The target is a sigma factor from Eubacterium callanderi, or possibly one domain of it: MKDERYKLVEKWVQKAQEGDQKAKEMLLLSFKPLMLSMVQKYVYNPSDYEDAGQDACCAFLESVRDFDPEASVYFHVFIRLRL

The starting design is a 94-residue minibinder: SDEETDRRIDEILEDFEDGRLSPVEAFIALARVAREAAEEGNERRVEELYPLAFLAVAEDEEAQALAQRLADAGFRLDALREVLEEAEEIARRQ

Folding the sequences together gives this model.
């Protein structure tokens, strides 16, 4: 069963999946530091950071769209697999 | 230990969901765990905690500005310390 600490994130993911644009914005902002950290760790050339950041943002929003809360995988695990 | 930290986070979120912690109080509690993790060099834990802390204050405009400032600064320890001090000031006014 899922831990309590991840139910908050999944509640907002469900709002975003239902079309709540504010929820999408809040999720993007809440995960922005993770996306920046991943870009800095895995992008060799700093001149590529802007494009990689845009790619990470798109992948994140696709992950929000595709996430299945019934699949027994926490969202934070799911997102790390996609980045 | 990681198990103790997990239980601490779960308690904070449970208290928040039950209304025993305000949005700002939950933010402060989660940010304190993140600061401790940052001081230990546990970068993964800090990355885990920030989205939780940000979403706890998603509907509190004053506190949300502090979380947004932390997001813009990344995972820097000095930003965590500044944001915590200001969040504690907000809590004192409520």
């Amino acid at each position: 069963m899922k831990d309590e600490r991840y139910k908050l994130v999944e509640k907002w993911v469900q709002k975003a999946q239902e079309g709540d644009q504010k929820a999408k914005e809040m999720l993007l902002l809440s995960f922005k530091p993770l996306m920046l950290s991943m870009v800095q760790k895995y992008v060799y050339n700093p001149s590529d950071y802007e494009d990689a950041g845009q790619d990470a943002c798109c992948a994140f929003l696709e992950s929000v769209r595709d996430f299945d809360p019934e699949a027994s995988v926490y969202f934070h695990v799911f997102i790390r697999l996609r980045l | 230990s990681d198990e103790e930290t997990d239980r601490r986070i779960d308690e904070i979120l449970e208290d928040f969901e039950d209304g025993r912690l305000s949005p700002v109080e939950a933010f402060i509690a989660l940010a304190r765990v993140a600061r401790e993790a940052a001081e230990e060099g546990n970068e993964r834990r800090v990355e885990e905690l920030y989205p939780l802390a940000f979403l706890a204050v998603a509907e509190d405009e004053e506190a949300q500005a502090l979380a947004q400032r932390l997001a813009d600064a990344g995972f820097r320890l000095d930003a965590l310390r500044e944001v915590l001090e200001e969040a504690e000031e907000i809590a004192r006014r409520q």

The site is helical. On the target, L8, V9, W12, M26, L27 and F31 form a hydrophobic patch, flanked by the charged E4 and R5 and by a stretch running through L29, S30, P33, L34 and S37. The binder lays helix 3 across this patch, with helix 1 beside target R5, and helix 4 and the following loop near target L29 and P33. Every structure and binding outcome here is predicted by computation, not measured.

## E47L/E48L/A58Q/Q64R

Predicted binding falls sharply with E47L/E48L/A58Q/Q64R. In the starting design, binder E47 pairs with target K41 and R80, E48 pairs with target R5, A58 sits against target W12 and M26, and Q64 grazes M26. The mutant cannot be placed with confidence. Lost salt bridges and crowding at position 58 are both plausible causes, but these mutations cannot be separated.

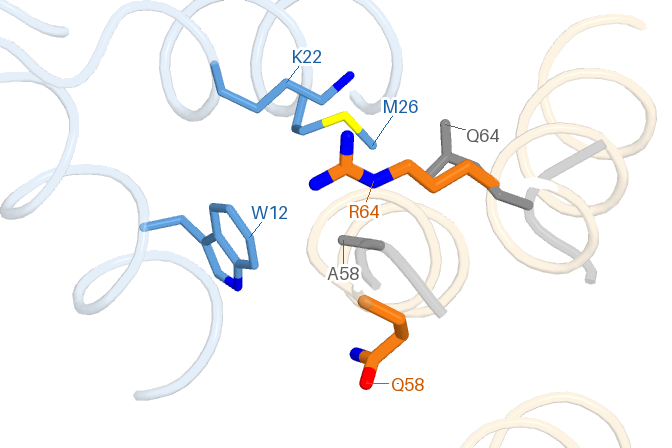
Q64R and A58Q, overlaid on the earlier pose near target W12, K22 and M26, with old side chains gray, new ones orange and target residues blue. Each close-up shows one of several predicted models, with close polar atoms joined by dashes; the text follows the consensus of the predictions, so the two can differ.

## R45Y

R45Y is predicted to impair binding. Binder R45 lies near target R5, so removing its positive charge might seem helpful. The tyrosine finds no stable partner, however, and binder A71, D72 and F75 lose contacts with target P33, K32 and L34, respectively. Why those distant contacts go is unclear.

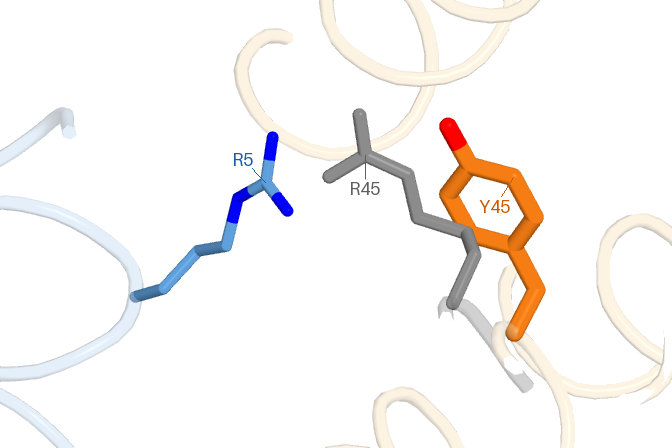
R45Y beside target R5.

## P51Q

The P51Q mutant is less likely to bind, by the model. Glutamine rests on target S30 and F31 as proline does, but the same contacts of binder A71, D72 and F75 disappear. A longer, polar side chain may seat helix 3 less well here.

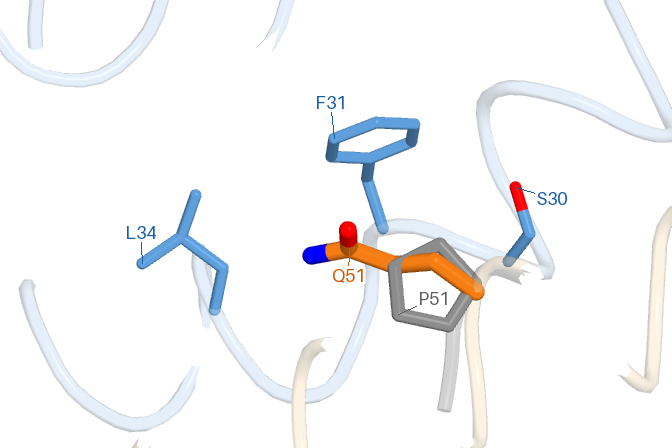
P51Q with target S30, F31 and L34.

## P51L

P51L is also predicted to be damaging. Leucine keeps target S30 and F31 and reaches V9, yet binder L55 leaves target M26, and A71 and D72 again lose their partners. Since both polar and hydrophobic replacements fare worse, proline's compact shape is probably what matters.

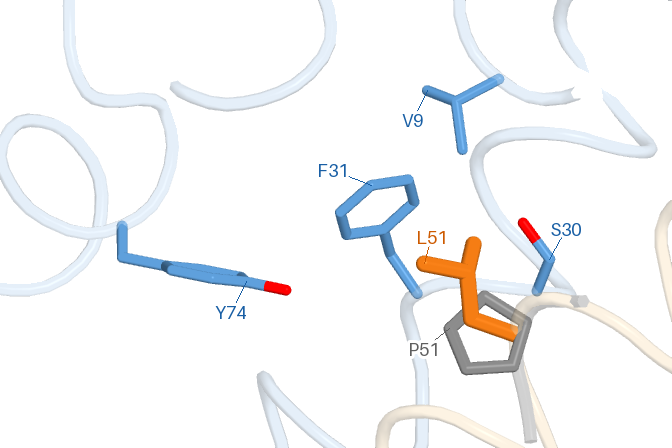
P51L among target V9, S30, F31 and Y74.

## Q68D

Predicted binding is essentially unchanged by Q68D. Binder Q68, on helix 4, lies against target L29, which the shorter aspartate only brushes. That contact seems to contribute little, and the starting design remains the current lead.

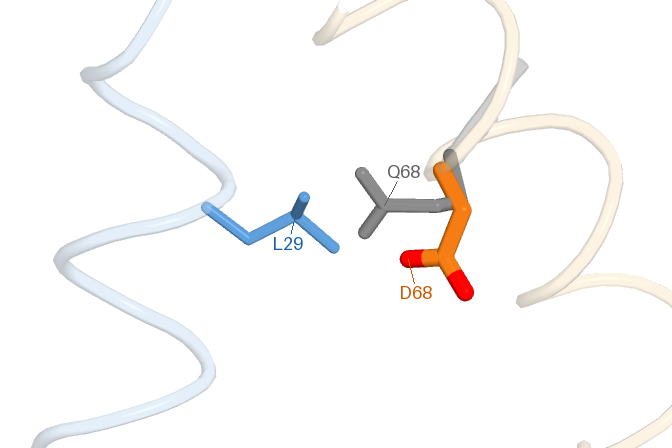
Q68D next to target L29.

## E43A/R44H

E43A/R44H is predicted to be tolerated, without an advantage. Binder E43 and R44 only skim target K41 and R80, and neither replacement holds a contact. These charges appear peripheral, and the mutations are not kept.

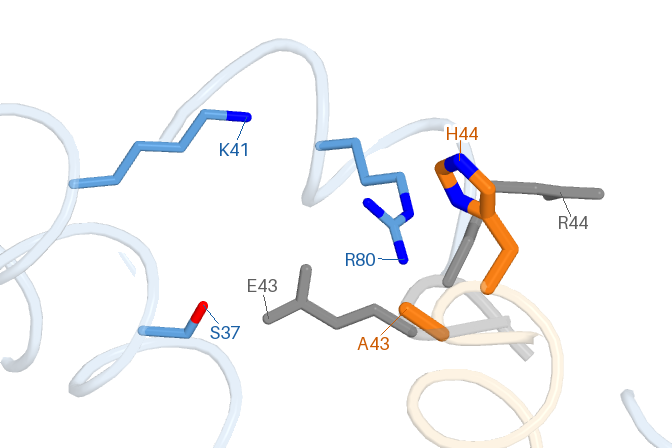
E43A and R44H near target S37, K41 and R80.

## Q68N

With Q68N, the design is about as likely to bind as before, by the model. Asparagine has no lasting contact with target L29, reinforcing the impression that this interaction is dispensable. The binder keeps Q68.

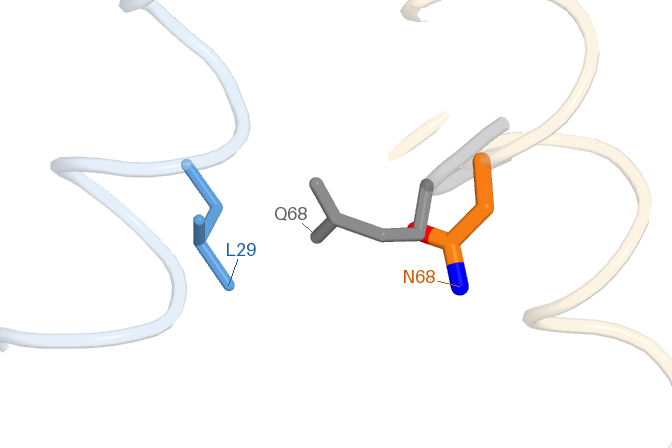
Q68N and target L29.

## L52F/F75L

L52F/F75L is predicted to improve binding and becomes the current lead. On helix 3, F52 keeps the leucine's contact with target R5 and extends to V9. In the loop, L75 retains target P33 but gives up L34 and S37. Binder E14 settles against target E4, while the salt bridge from binder D72 to target K32 goes. The aromatic ring filling space beside the hydrophobic patch is an attractive explanation, although neither mutation is tested alone.

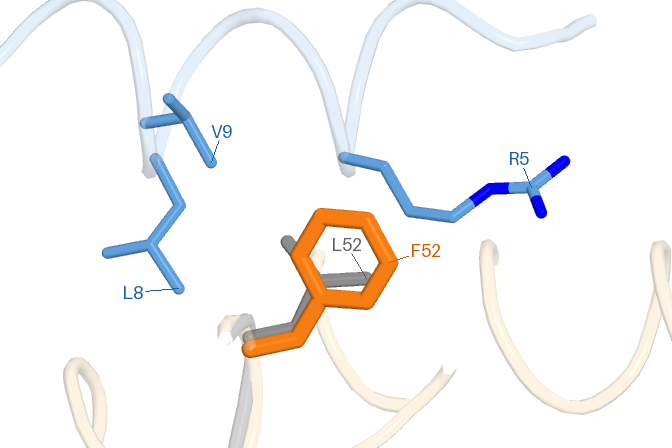
L52F against target R5, L8 and V9.

## D6I/E48K

The D6I/E48K mutant is far less likely to bind, by the model. Binder D6 and E48 both form salt bridges with target R5 in the current lead, and without them no reliable pose emerges. Isoleucine cannot pair with the arginine and lysine should repel it, which suggests that the acidic surroundings of R5 are important.

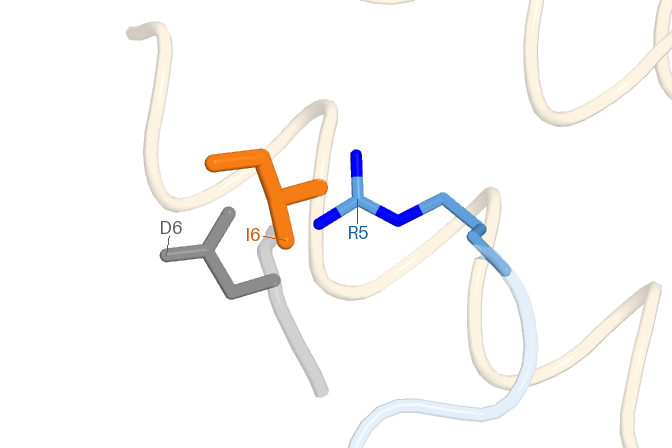
D6I beside target R5.

## E17D

E17D is predicted to be advantageous and joins the current lead. Binder E17 forms a salt bridge with target K11 in the preceding design, whereas the shorter aspartate lies near the like-charged target E4. The gain belongs to this mutation, but the contacts do not explain it.

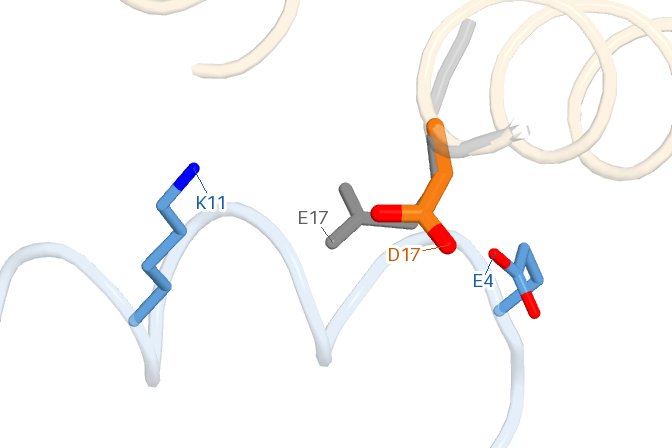
E17D with target E4 and K11.

## R44E/F52L/F54N/L55I

Predicted binding is greatly reduced by R44E/F52L/F54N/L55I. Binder position 52 loses target V9, N54 gives up target M26 and L29, and the branched I55 no longer reaches M26. E44 has no regular partner, and binder Y50 and L75 lose target S30 and P33, respectively. Thinner packing along helix 3 is the likely cause, with no single mutation identifiable as responsible.

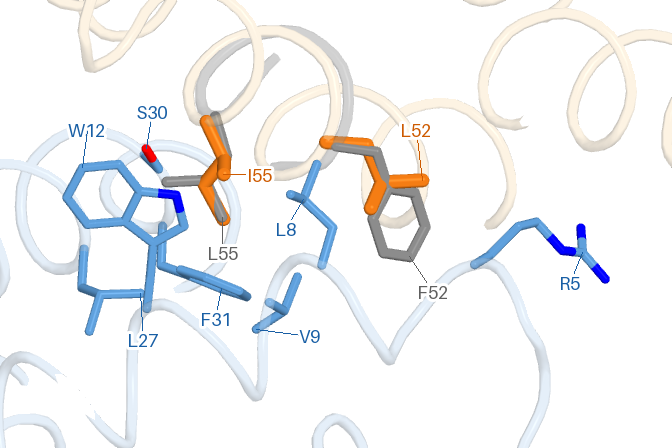
L55I and F52L facing target R5, L8, V9, W12, L27, S30 and F31.

## D10Y/D17R

D10Y/D17R is predicted to impair binding severely. Binder R17 turns a repulsion with target E4 into a salt bridge, and Y10 lies against target E4 and R5. The aspartate's salt bridge from position 10 to R5 is gone, though, as is the packing of binder E14 on E4. Pairing with R5 may matter more than pairing with E4, although both change together here.

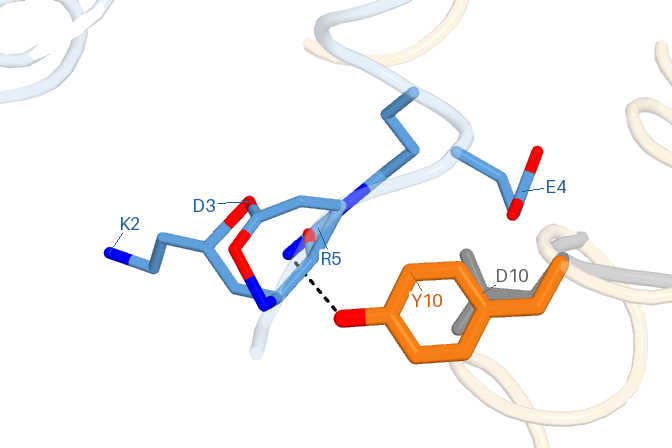
D10Y near target K2, D3, E4 and R5.

## I9V/A58I

The model finds I9V/A58I less likely to bind. Binder V9 still touches target R5, and I58 still touches target W12 and M26. Nearby, however, binder L55 loses M26 and E59 loses W12. The bulkier isoleucine may hold its neighbours off the surface, though I9V could also contribute.

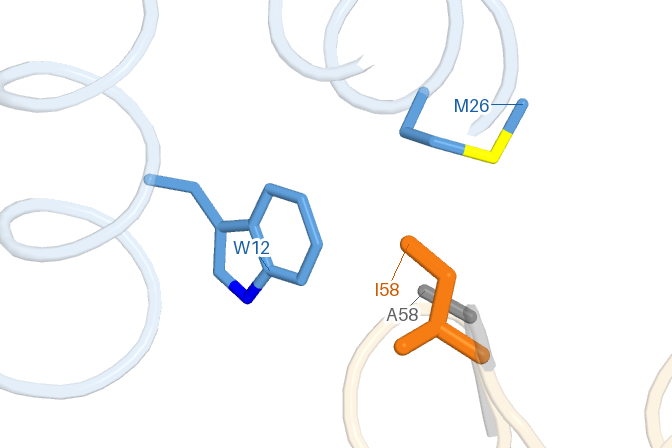
A58I against target W12 and M26.

## Y50I/F52L

Y50I/F52L brings a large drop in predicted binding. Binder I50 keeps target P33 but not S30, L52 loses target V9, and L75 comes away from P33. New salt bridges from binder E47 to target R80 and from E59 to target K15 do not compensate. The aromatic pair seems to supply coverage that the smaller aliphatic residues cannot.

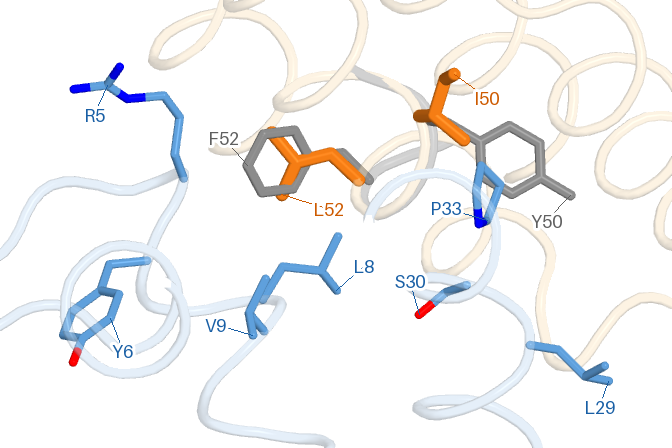
F52L and Y50I with target R5, Y6, L8, V9, L29, S30 and P33.

## P51L on the current lead

Repeated in this background, P51L is predicted to be highly damaging. Leucine now touches target V9 while losing S30 and F31. Binder Y50 and L55 also leave target S30, and F54 leaves M26, although L55 picks up L27. Again the larger residue appears to unseat helix 3.

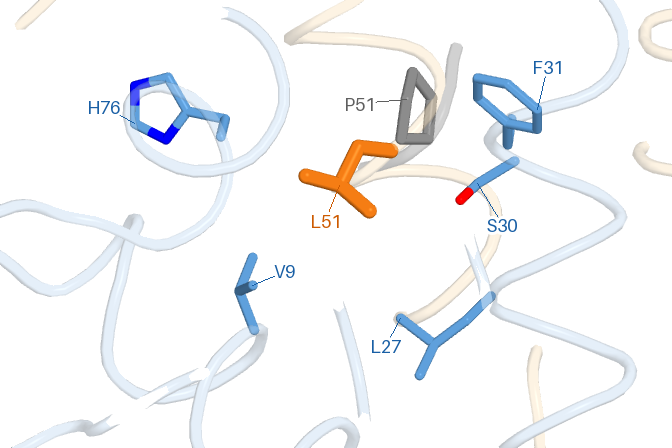
P51L among target V9, L27, S30, F31 and H76.

## N42D/E47L/F54R/A65R

Predicted binding is improved by N42D/E47L/F54R/A65R, and all four enter the current lead. Binder L47 trades the glutamate's hydrogen bond to target S37 for packing on P33, L34 and S37. R54 loses target M26 but stays on L29 and S30, presumably through its long aliphatic stem. Binder L55 shifts from target M26 to L27, and E59 leaves target W12. Neither D42 nor R65 holds a target contact.

Leucine suits the nonpolar surface of target P33 and L34, but its contribution is not isolated. Its presence here does suggest that E47L was not by itself the problem in the first mutant.

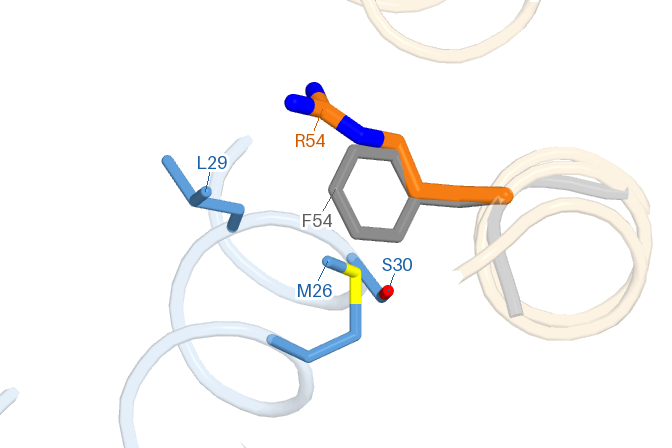
F54R beside target M26, L29 and S30.

## A56Q/A58R

A56Q/A58R makes binding much less likely, by the model. Binder A56 barely reaches target L8, and A58 fits against target W12 and M26. With both enlarged, the predicted pose is too uncertain to interpret. Every mutant with a larger residue at 58 fares worse, consistent with limited room, although each carries other mutations too.

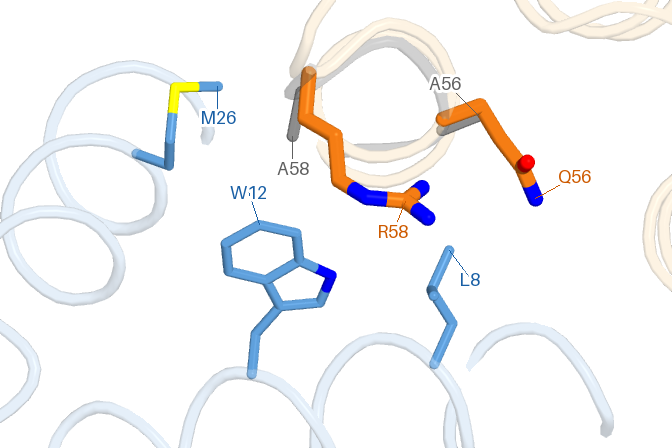
A58R and A56Q near target L8, W12 and M26.

## L13I/E48T/Y50I/A71S

Predicted binding drops steeply with L13I/E48T/Y50I/A71S, and the binder moves to a different pose. Binder I13 contacts target L8 instead of E4 and R5, while T48 rests on target L34 instead of pairing with R5. I50 only grazes target S30 and P33, and S71 remains marginal at P33. Binder D6, I9 and D10 all release R5, as F16 and D17 meet target L8. Losing the hold on R5 may drive the shift, but it could equally follow from it.

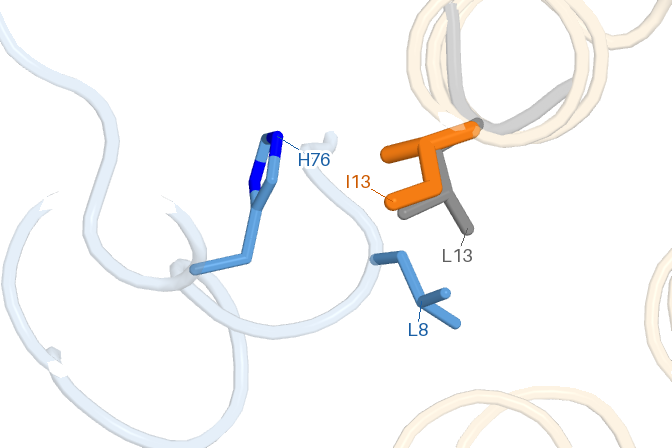
L13I near target L8 and H76, with the old binder overlaid on the new pose.

## The final design

The best design overall comes from the N42D/E47L/F54R/A65R mutant and carries E17D/N42D/E47L/L52F/F54R/A65R/F75L relative to the start. It is far more likely to bind than the starting design, by the model, and its interface is predicted with confidence.

Its sequence is: SDEETDRRIDEILEDFDDGRLSPVEAFIALARVAREAAEEGDERRVLELYPFARLAVAEDEEAQRLAQRLADAGLRLDALREVLEEAEEIARRQ

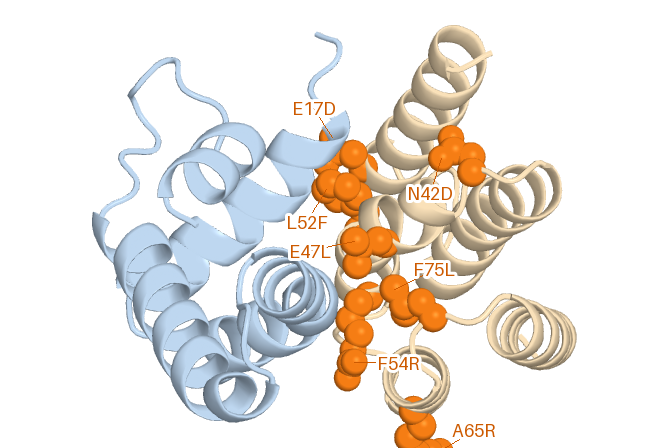
The final complex, with the target pale blue, the binder pale orange and the side chains that differ from the start as orange spheres.

## What this target wants

The predictions favor an acidic cradle for target R5, made by binder D6, D10 and E48, with I9, L13 and F52 packed against the arginine. Every mutant that removes one of those acids has much poorer predicted binding, though none removes an acid alone.

They also favor close packing along helix 3. Binder L55 covers target L8, V9, W12, L27 and S30, while aromatic F52 reaches target V9 and Y50 spans target S30 and P33. Leucines at 47 and 75 complete the cover of P33. Position 54, over target L29 and S30, accommodates a long side chain, either phenylalanine or arginine. Compact residues are preferred where the fit appears tight: proline at 51 against target S30 and F31 and, less certainly, alanine at 58 against target W12 and M26.

At the edges, binder positions 43, 44 and 68 tolerate the changes tried. Aspartate is favored over glutamate at 17, and arginine over tyrosine at 45, for reasons the contacts leave open. The changes to avoid, by these predictions, are stripping acids from around target R5, enlarging binder positions 51 or 58, and shrinking the aromatic pair at 50 and 52. New salt bridges at the rim do not rescue predicted binding in the mutants that give up these central interactions.